# Reshaping a minibinder against an archease domain protein

Our starting design is a minibinder of 63 residues, and it sits with two helices against a largely helical face of its target, an archease domain-containing protein from Phycisphaerales. The structures and binding effects we discuss are all computational predictions, with no experimental measurements behind them.

Here is the target: MTTHVFRFRFASGVDLAEAESTLHLAILAVEGLFGEARVRMEVSYCMDAPRSALLIDGGSTVGDAVIRIFTAFLTREFGAGAFSVRRVAAATRICQRDRVSSWTAA

And here is the starting binder: SRLKEMLMRIAASARDVLLPFLIDEPKARGLGDTDETRAEIERALASALGNIYRYVDYVINNN

Backbone model:
């Protein structure tokens, strides 16, 4: 199974809590578009706070929508220069979960 | 607070972010420019905005 995991890394001026809240808004919007059940099945994310980063599993139509809307919100709120995005290895290797990594059922 | 102000700003511009997505993502359609197609886009938009507005209202009222 090949997945598309996207790593967002934020400049030092960006409050990571604000970035995470922005992601929650993007997820809520996509839930309104596609339904909560699909989002819960198809989207997950985790925080990498020490590196001011977060990772999103965007390997589906729903996940792509979250990435696109999240990126648009970030750009308008913080500016395009405030973050970078790259595709990385599968979520299980990059998002090492301890106990608090996902807002949905894992 | 700063978080509340940010959330209100995002909510205020959310339509401008979502509308192009709703038009572009269902692109590739031989869809007619019909009242039914426009109504579906408006319903999806209202549903997404409603979720955002409820969350922002919740945060504002519980802080």
């Amino acid at each position: 199974m090949t997945t598309h995991v996207f790593r967002f890394r934020f400049a030092s001026g960006v409050d990571l809590a604000e970035a995470e809240s922005t992601l929650h808004l993007a997820i809520l919007a996509v839930e309104g578009l596609f339904g909560e059940a699909r989002v819960r099945m198809e989207v997950s994310y985790c925080m990498d706070a020490p590196r001011s980063a977060l990772l999103i599993d965007g390997g589906s139509t729903v996940g792509d929508a979250v990435i696109r809307i999240f990126t648009a919100f970030l750009t308008r709120e913080f500016g395009a220069g405030a973050f970078s995005v790259r595709r990385v290895a599968a979520a299980t290797r990059i998002c090492q979960r301890d106990r608090v990594s996902s807002w949905t059922a894992a | 607070s700063r978080l509340k102000e940010m959330l209100m700003r995002i909510a205020a511009s959310a339509r401008d972010v979502l509308l192009p997505f709703l038009i572009d993502e269902p692109k590739a359609r031989g869809l007619g420019d019909t009242d039914e197609t426009r109504a579906e886009i408006e319903r999806a938009l209202a549903s997404a905005l409603g979720n955002i507005y409820r969350y922002v209202d919740y945060v504002i009222n519980n802080n």

The binder's first helix lays I10, A14, V17, L18, F21 and L22 along a hydrophobic strip that includes target L25, A29, L33, I69 and F73. Around it, binder R2, R9 and E25 form salt bridges with target E18, E77 and R68, respectively. From the second helix, S47 and N51 hydrogen-bond to the target backbone, while Y55 covers target L25 and L28.

In each round, we compare a variant of the binder with the best design so far, which we call the reference.

## Round 1: S13D + E25D

If we introduce S13D + E25D, what we see is tighter predicted binding. Binder S13 only grazes target R76, whereas aspartate forms a salt bridge with it, and binder V17 now reaches that arginine too. The shorter D25 keeps the bridge to target R68 and also rests against it. The new charge pair is a plausible source of the gain, though the substitutions arrive together. Both enter the reference.

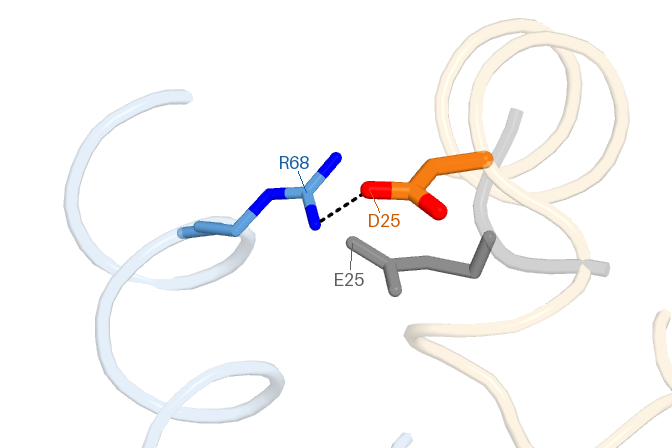
E25D beside target R68, with the old side chain gray, the new one orange and target residues blue. Here and below, any dashes link polar atoms that lie close in one sampled model; the description keeps to bonds found in a majority of the models.

## Round 2: M6R + G30I + Y55L

Compared with the reference, M6R + G30I + Y55L produces far looser predicted binding. Binder R6 gives up methionine's contact with target E77 for a salt bridge to target E18 and hydrogen bonds to its backbone, S21 and T22. Binder L55 still covers target L25 and L28 and adds W103, while I30, in a loop, finds no lasting partner. The bridge from binder D25 to target R68 disappears. These contacts hardly explain so large a drop, though replacing a flexible loop glycine might strain the binder.

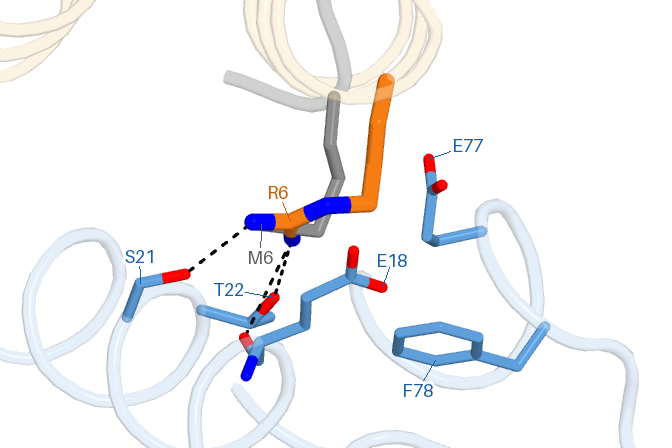
M6R among target E18, S21, T22, E77 and F78.

## Round 3: L3M + M6H + I10V

The L3M + M6H + I10V variant is set against the reference, and its predicted binding is superior. Binder M3 extends leucine's contact with target E18 to A17 and S21. Binder H6 touches target F78 and hydrogen-bonds to S21, T22 and the E18 backbone. The smaller V10 lets go of target T22 but keeps L25, F73 and E77. Binder D13 and D16 settle against target R76, while D25 loses its bridge.

Arginine made similar hydrogen bonds from position 6, so those alone do not guarantee a gain. A compact ring may fit better, but we cannot divide the credit. All three substitutions go forward.

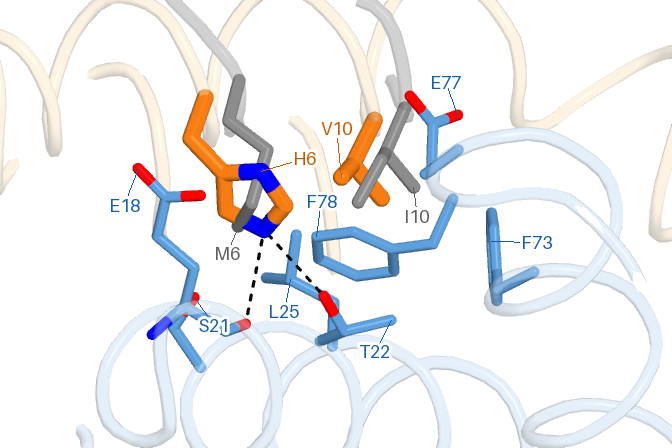
M6H and I10V near target E18, S21, T22, L25, F73, E77 and F78.

## Round 4: L7E + N51Q + Y55P

The L7E + N51Q + Y55P variant loses much of its predicted affinity. It has no reliable placement on the target, so we can reason only from the old contacts. Binder L7 and Y55 both cover target L25, and N51 bonds to the backbone of target L28. Glutamate would bring charge to that greasy patch, proline could disrupt the second helix, and glutamine might overshoot the hydrogen bond.

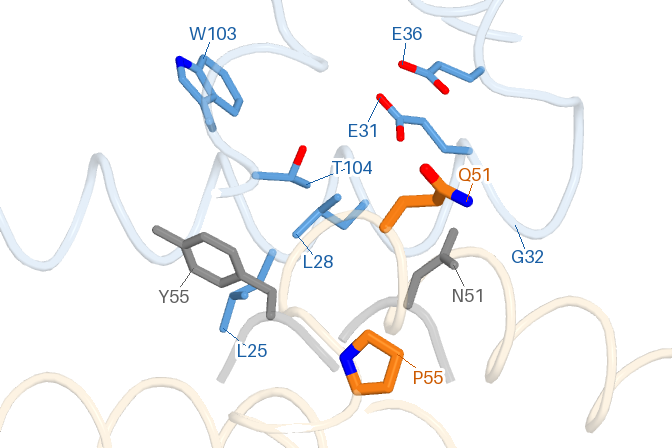
Y55P and N51Q, laid onto the earlier design's pose, near target L25, L28, G32 and W103.

## Round 5: D13L + D35P

With D13L + D35P, what we see is steady predicted binding. Binder D13 bridges to target R76 but also lies near the like charge of target E77. Leucine gives up both the attraction and the repulsion and leans on both side chains, which may be an even trade. Binder R9 loses its bridge to target E77, and position 35 stays off the interface. We keep the reference.

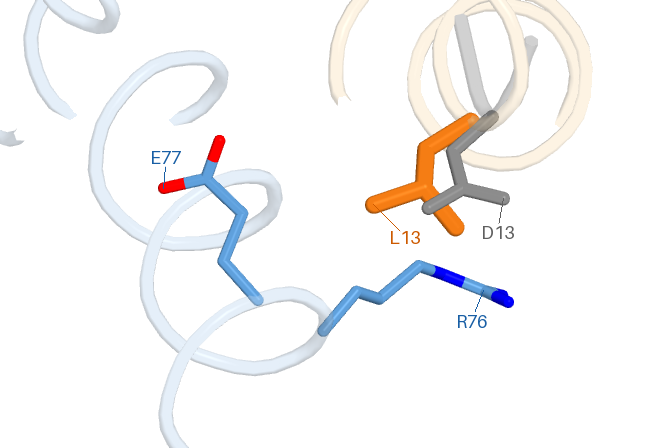
D13L beside target R76 and E77.

## Round 6: D16E + I23R

D16E + I23R produces predicted binding equivalent to the reference. Binder E16, longer by one carbon, preserves the contact and salt bridge with target R76, a flexible partner that can presumably meet either acid. Position 23 makes no sustained contact before or after. Neither substitution is adopted here.

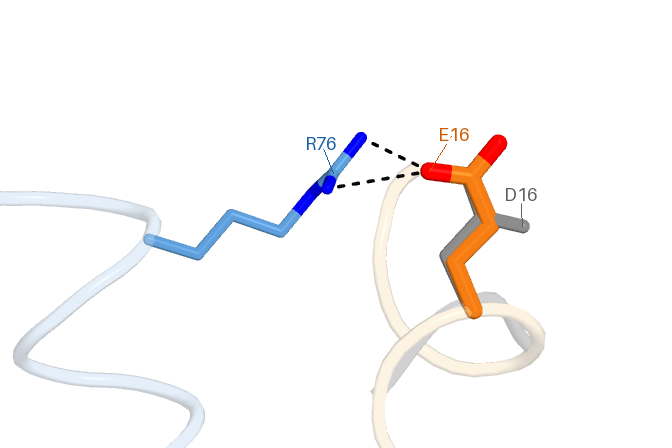
D16E beside target R76.

## Round 7: V10F + L18K

Set against the reference, V10F + L18K is far inferior in predicted binding. We get no trustworthy model of the complex. In the reference, binder V10 nestles against target L25 and F73, and binder L18 against target A29 and I69. An aromatic ring could crowd the first site, and lysine would put a charge into the second, nonpolar one. Either might be enough.

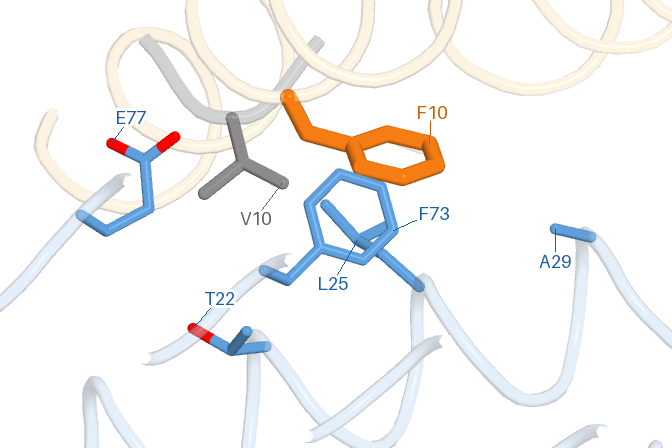
V10F, laid onto the earlier design's pose, near target T22, L25, A29, F73 and E77.

## Round 8: V10I + A14L + V17I + L22Q

The V10I + A14L + V17I + L22Q variant suffers a large loss of predicted affinity. Its position on the target is uncertain. Binder positions 10, 14 and 17 all meet target F73 in the reference, and all grow at once, so crowding is a reasonable guess. Isoleucine at 10 was accommodated earlier, making it a weaker suspect. Glutamine also replaces the hydrophobic partner that binder L22 offers target L33.

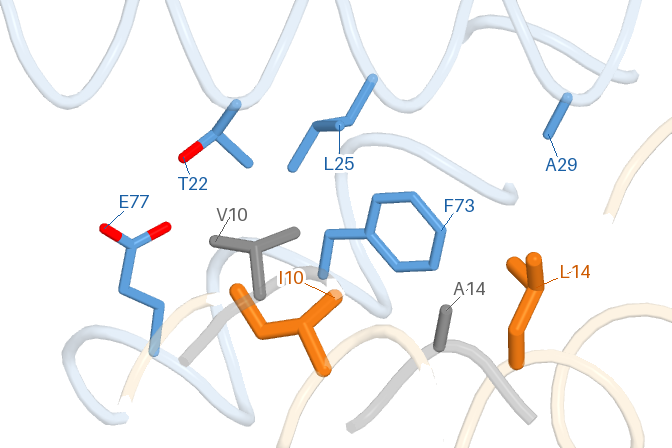
V10I and A14L with target T22, L25, A29, F73 and E77.

## Round 9: H6N + F21W

If we introduce H6N + F21W, we see much looser predicted binding. Binder N6 retains hydrogen bonds to target T22 and the E18 backbone but loses S21 and F78, and binder M3 slips off target E18. Binder W21 meets the same partners as phenylalanine, target L33, A65, R68 and I69, and D25 regains its bridge. The lost histidine contacts may matter, or tryptophan may fit poorly; the contacts leave the size of the drop unexplained.

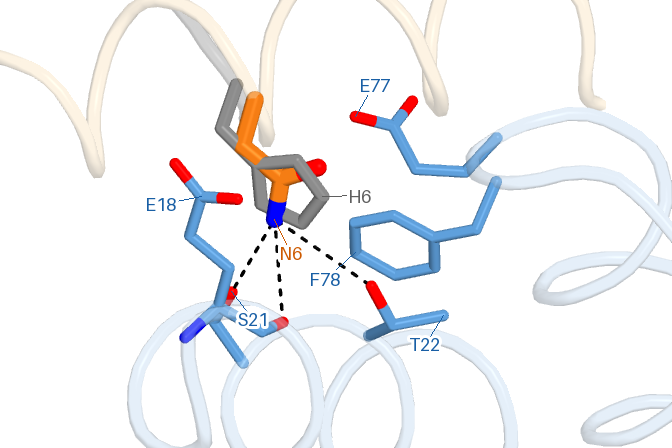
H6N among target E18, S21, T22, E77 and F78.

## Round 10: R9Y + F21N

R9Y + F21N produces far weaker predicted binding than the reference. Binder Y9 trades the salt bridge with target E77 for simple contact and a hydrogen bond to the backbone of target R76. Binder N21 keeps only target I69, leaving L33, A65 and R68 behind. Since the R9 bridge vanished in round 5 without net cost, the missing phenylalanine ring is the likelier cause.

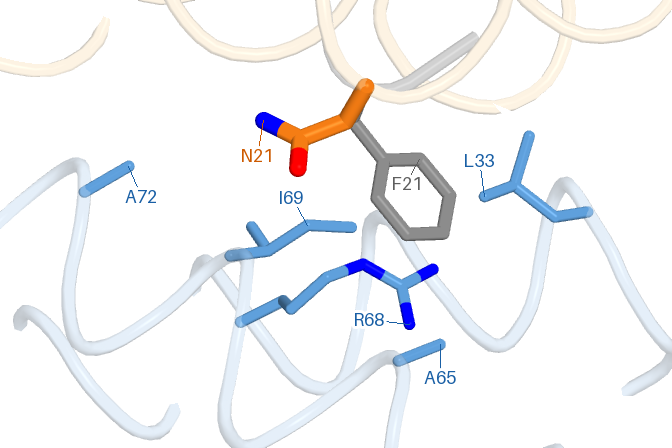
F21N with target L33, A65, R68, I69 and A72.

## Round 11: N51R + Y55L

When N51R + Y55L is set against the reference, its predicted binding is inferior. Binder R51 gains a salt bridge with target E31 but gives up the hydrogen bond to the backbone of target L28. Binder L55 keeps target L28 and reaches W103, but releases L25. An exposed charge pair may be poor compensation for those close contacts.

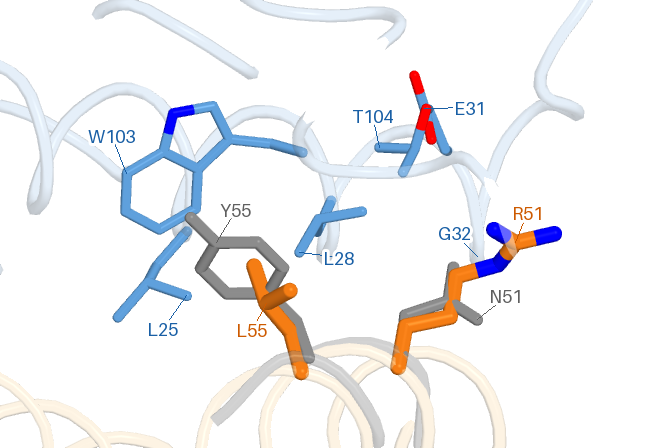
N51R and Y55L near target L25, L28, E31, G32 and W103.

## Round 12: L7V + L18A + N51S

The L7V + L18A + N51S variant loses a great deal of predicted affinity. Notice that every side chain shrinks. Binder V7 only brushes target S21 and L25, A18 no longer holds target A29 and I69, and S51 touches target L28 without the backbone bond. Binder S47 also loses its bond to target G32, and A48 leaves target L33. The interface appears underfilled along both helices.

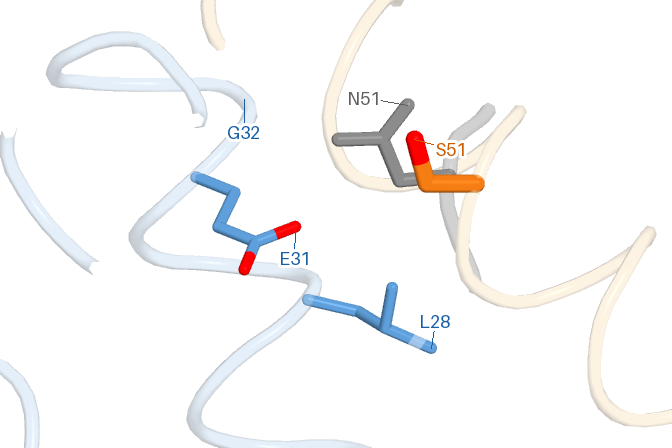
N51S near target L28, E31 and G32.

## Round 13: V10M + I52W

Introducing V10M + I52W gives us far looser predicted binding. Binder M10 keeps valine's partners and adds target T22, while W52 retains target L25 and F73 but loses A29. Elsewhere, binder A14 parts from target F73, and F21 shifts off target L33 toward A72. The added bulk may be wedging the helices out of position.

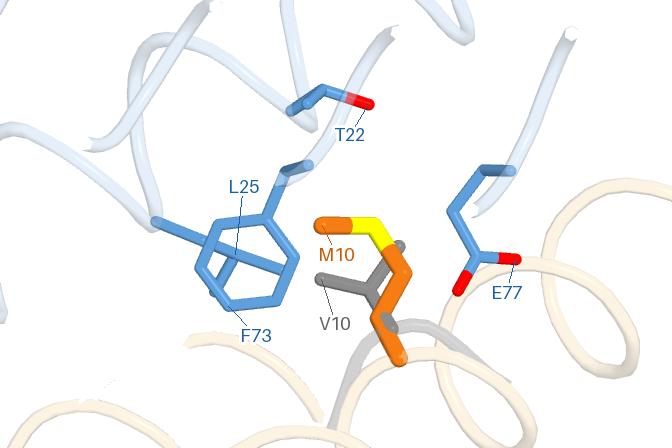
V10M with target T22, L25, F73 and E77.

## Round 14: H6L + V10T + D13S + D16E

Compared with the reference, H6L + V10T + D13S + D16E produces looser predicted binding. Binder L6 touches target E18, E77 and F78 but cannot make histidine's hydrogen bonds. Binder T10 sets a hydroxyl near hydrophobic target L25 and F73, while I52 and V56 lose their hold on target L25. At target R76, binder S13 swaps a salt bridge for a hydrogen bond, and E16 remains bridged. Given round 6, we suspect E16 least.

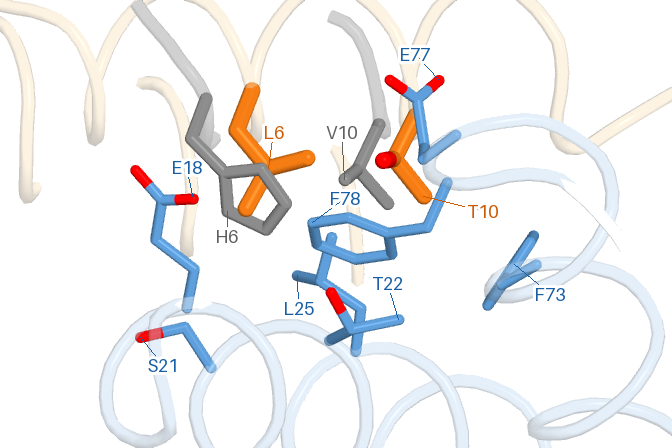
H6L and V10T near target E18, S21, T22, L25, F73, E77 and F78.

## Round 15: H6T + D13Y + N51M + Y55F

The H6T + D13Y + N51M + Y55F variant proves far inferior to the reference in predicted binding. No dependable binding arrangement emerges. Binder T6 may be too short for histidine's bonds, Y13 cannot form a salt bridge with target R76, and M51 lacks the amide that bonds to target L28. Binder F55 drops only a hydroxyl, but we cannot judge it separately.

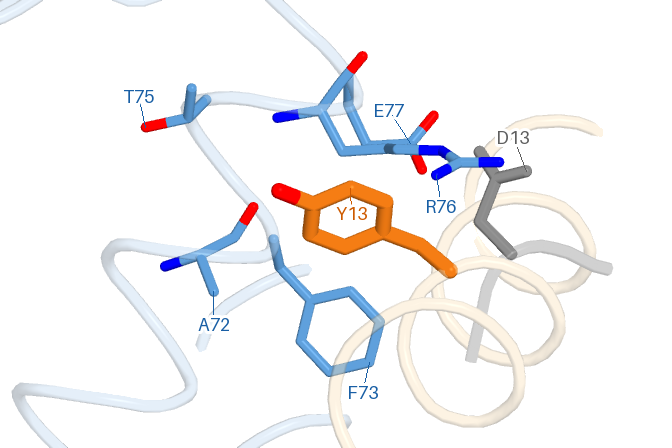
D13Y, laid onto the earlier design's pose, near target A72, F73, T75, R76 and E77.

## Round 16: R2K + Y55H

The R2K + Y55H variant keeps its predicted affinity. Binder K2 preserves the salt bridge to target E18 and adds one to D15. Binder H55 covers target L25 and L28 as tyrosine does, suggesting that a smaller ring can serve here. With no clear gain, the reference stands.

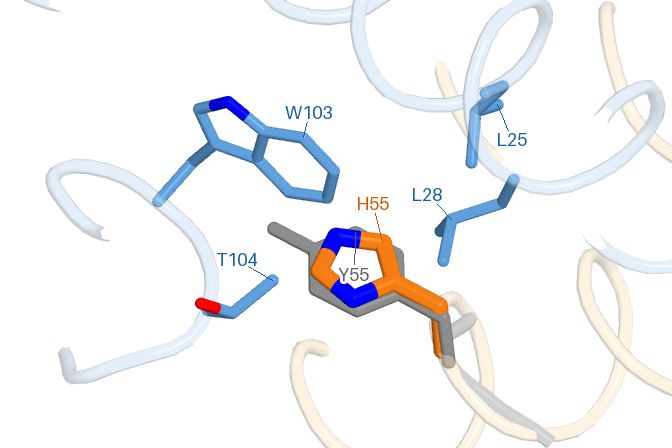
Y55H near target L25, L28, W103 and T104.

## Round 17: D13L + D16E + P26A + A44E

If we introduce D13L + D16E + P26A + A44E, what we see is tighter predicted binding. Binder L13 rests on target R76 and E77 without aspartate's repulsion, while E16 maintains a salt bridge to target R76. Binder E44 lies against target L33, which alanine scarcely reaches. Position 26 stays clear of the target, though removing proline could steady the first helix. Binder H6, R9 and I52 lose their links to target F78, E77 and F73, respectively.

D13L and D16E each appeared earlier in a variant with unchanged predicted binding, so the gain may come from their combination or from the other substitutions. We carry all four forward.

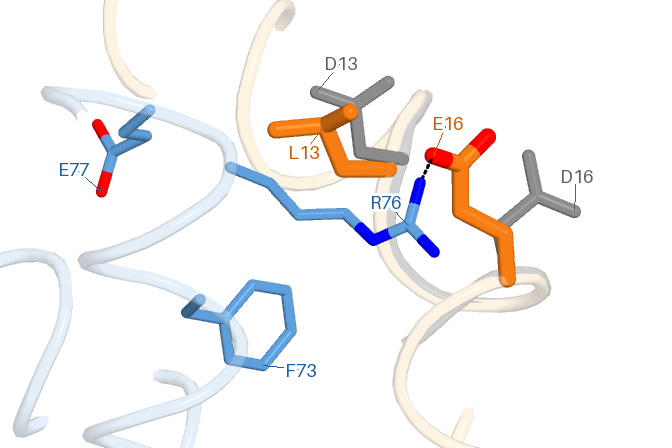
D13L and D16E beside target F73, R76 and E77.

## What this target wants

Round 17 gives our best design, predicted to bind far better than the start, with a confidently modelled interface. It carries L3M + M6H + I10V + S13L + D16E + E25D + P26A + A44E.

Here is its sequence: SRMKEHLMRVAALAREVLLPFLIDDAKARGLGDTDETRAEIERELASALGNIYRYVDYVINNN

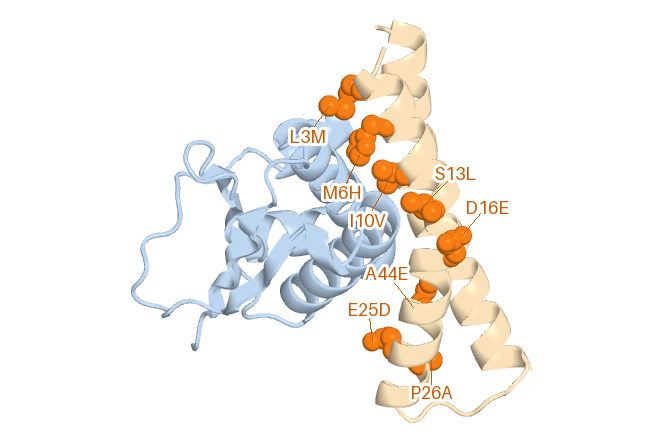
The final complex, with the target pale blue, the binder pale orange and side chains that differ from the start as orange spheres.

Remembering that every substitution was tested in company, we can say that the predictions favor a closely fitted hydrophobic center. That means compact binder V10, A14 and V17 around target F73, leucines at binder positions 7, 18 and 22, phenylalanine at 21, and isoleucine at 52.

Around that center, they favor histidine at binder position 6, bonding to target T22 and the E18 backbone, and S47 and N51, bonding to the target backbone at G32 and L28. Binder position 2 suits a positive charge facing target E18, position 16 an acid facing target R76, and position 55 a ring over target L25 and L28. Position 13 accepts aspartate or leucine.

The predictions argue against adding bulk or charge to the center, hollowing it out, or trading those backbone hydrogen bonds for a salt bridge at the rim.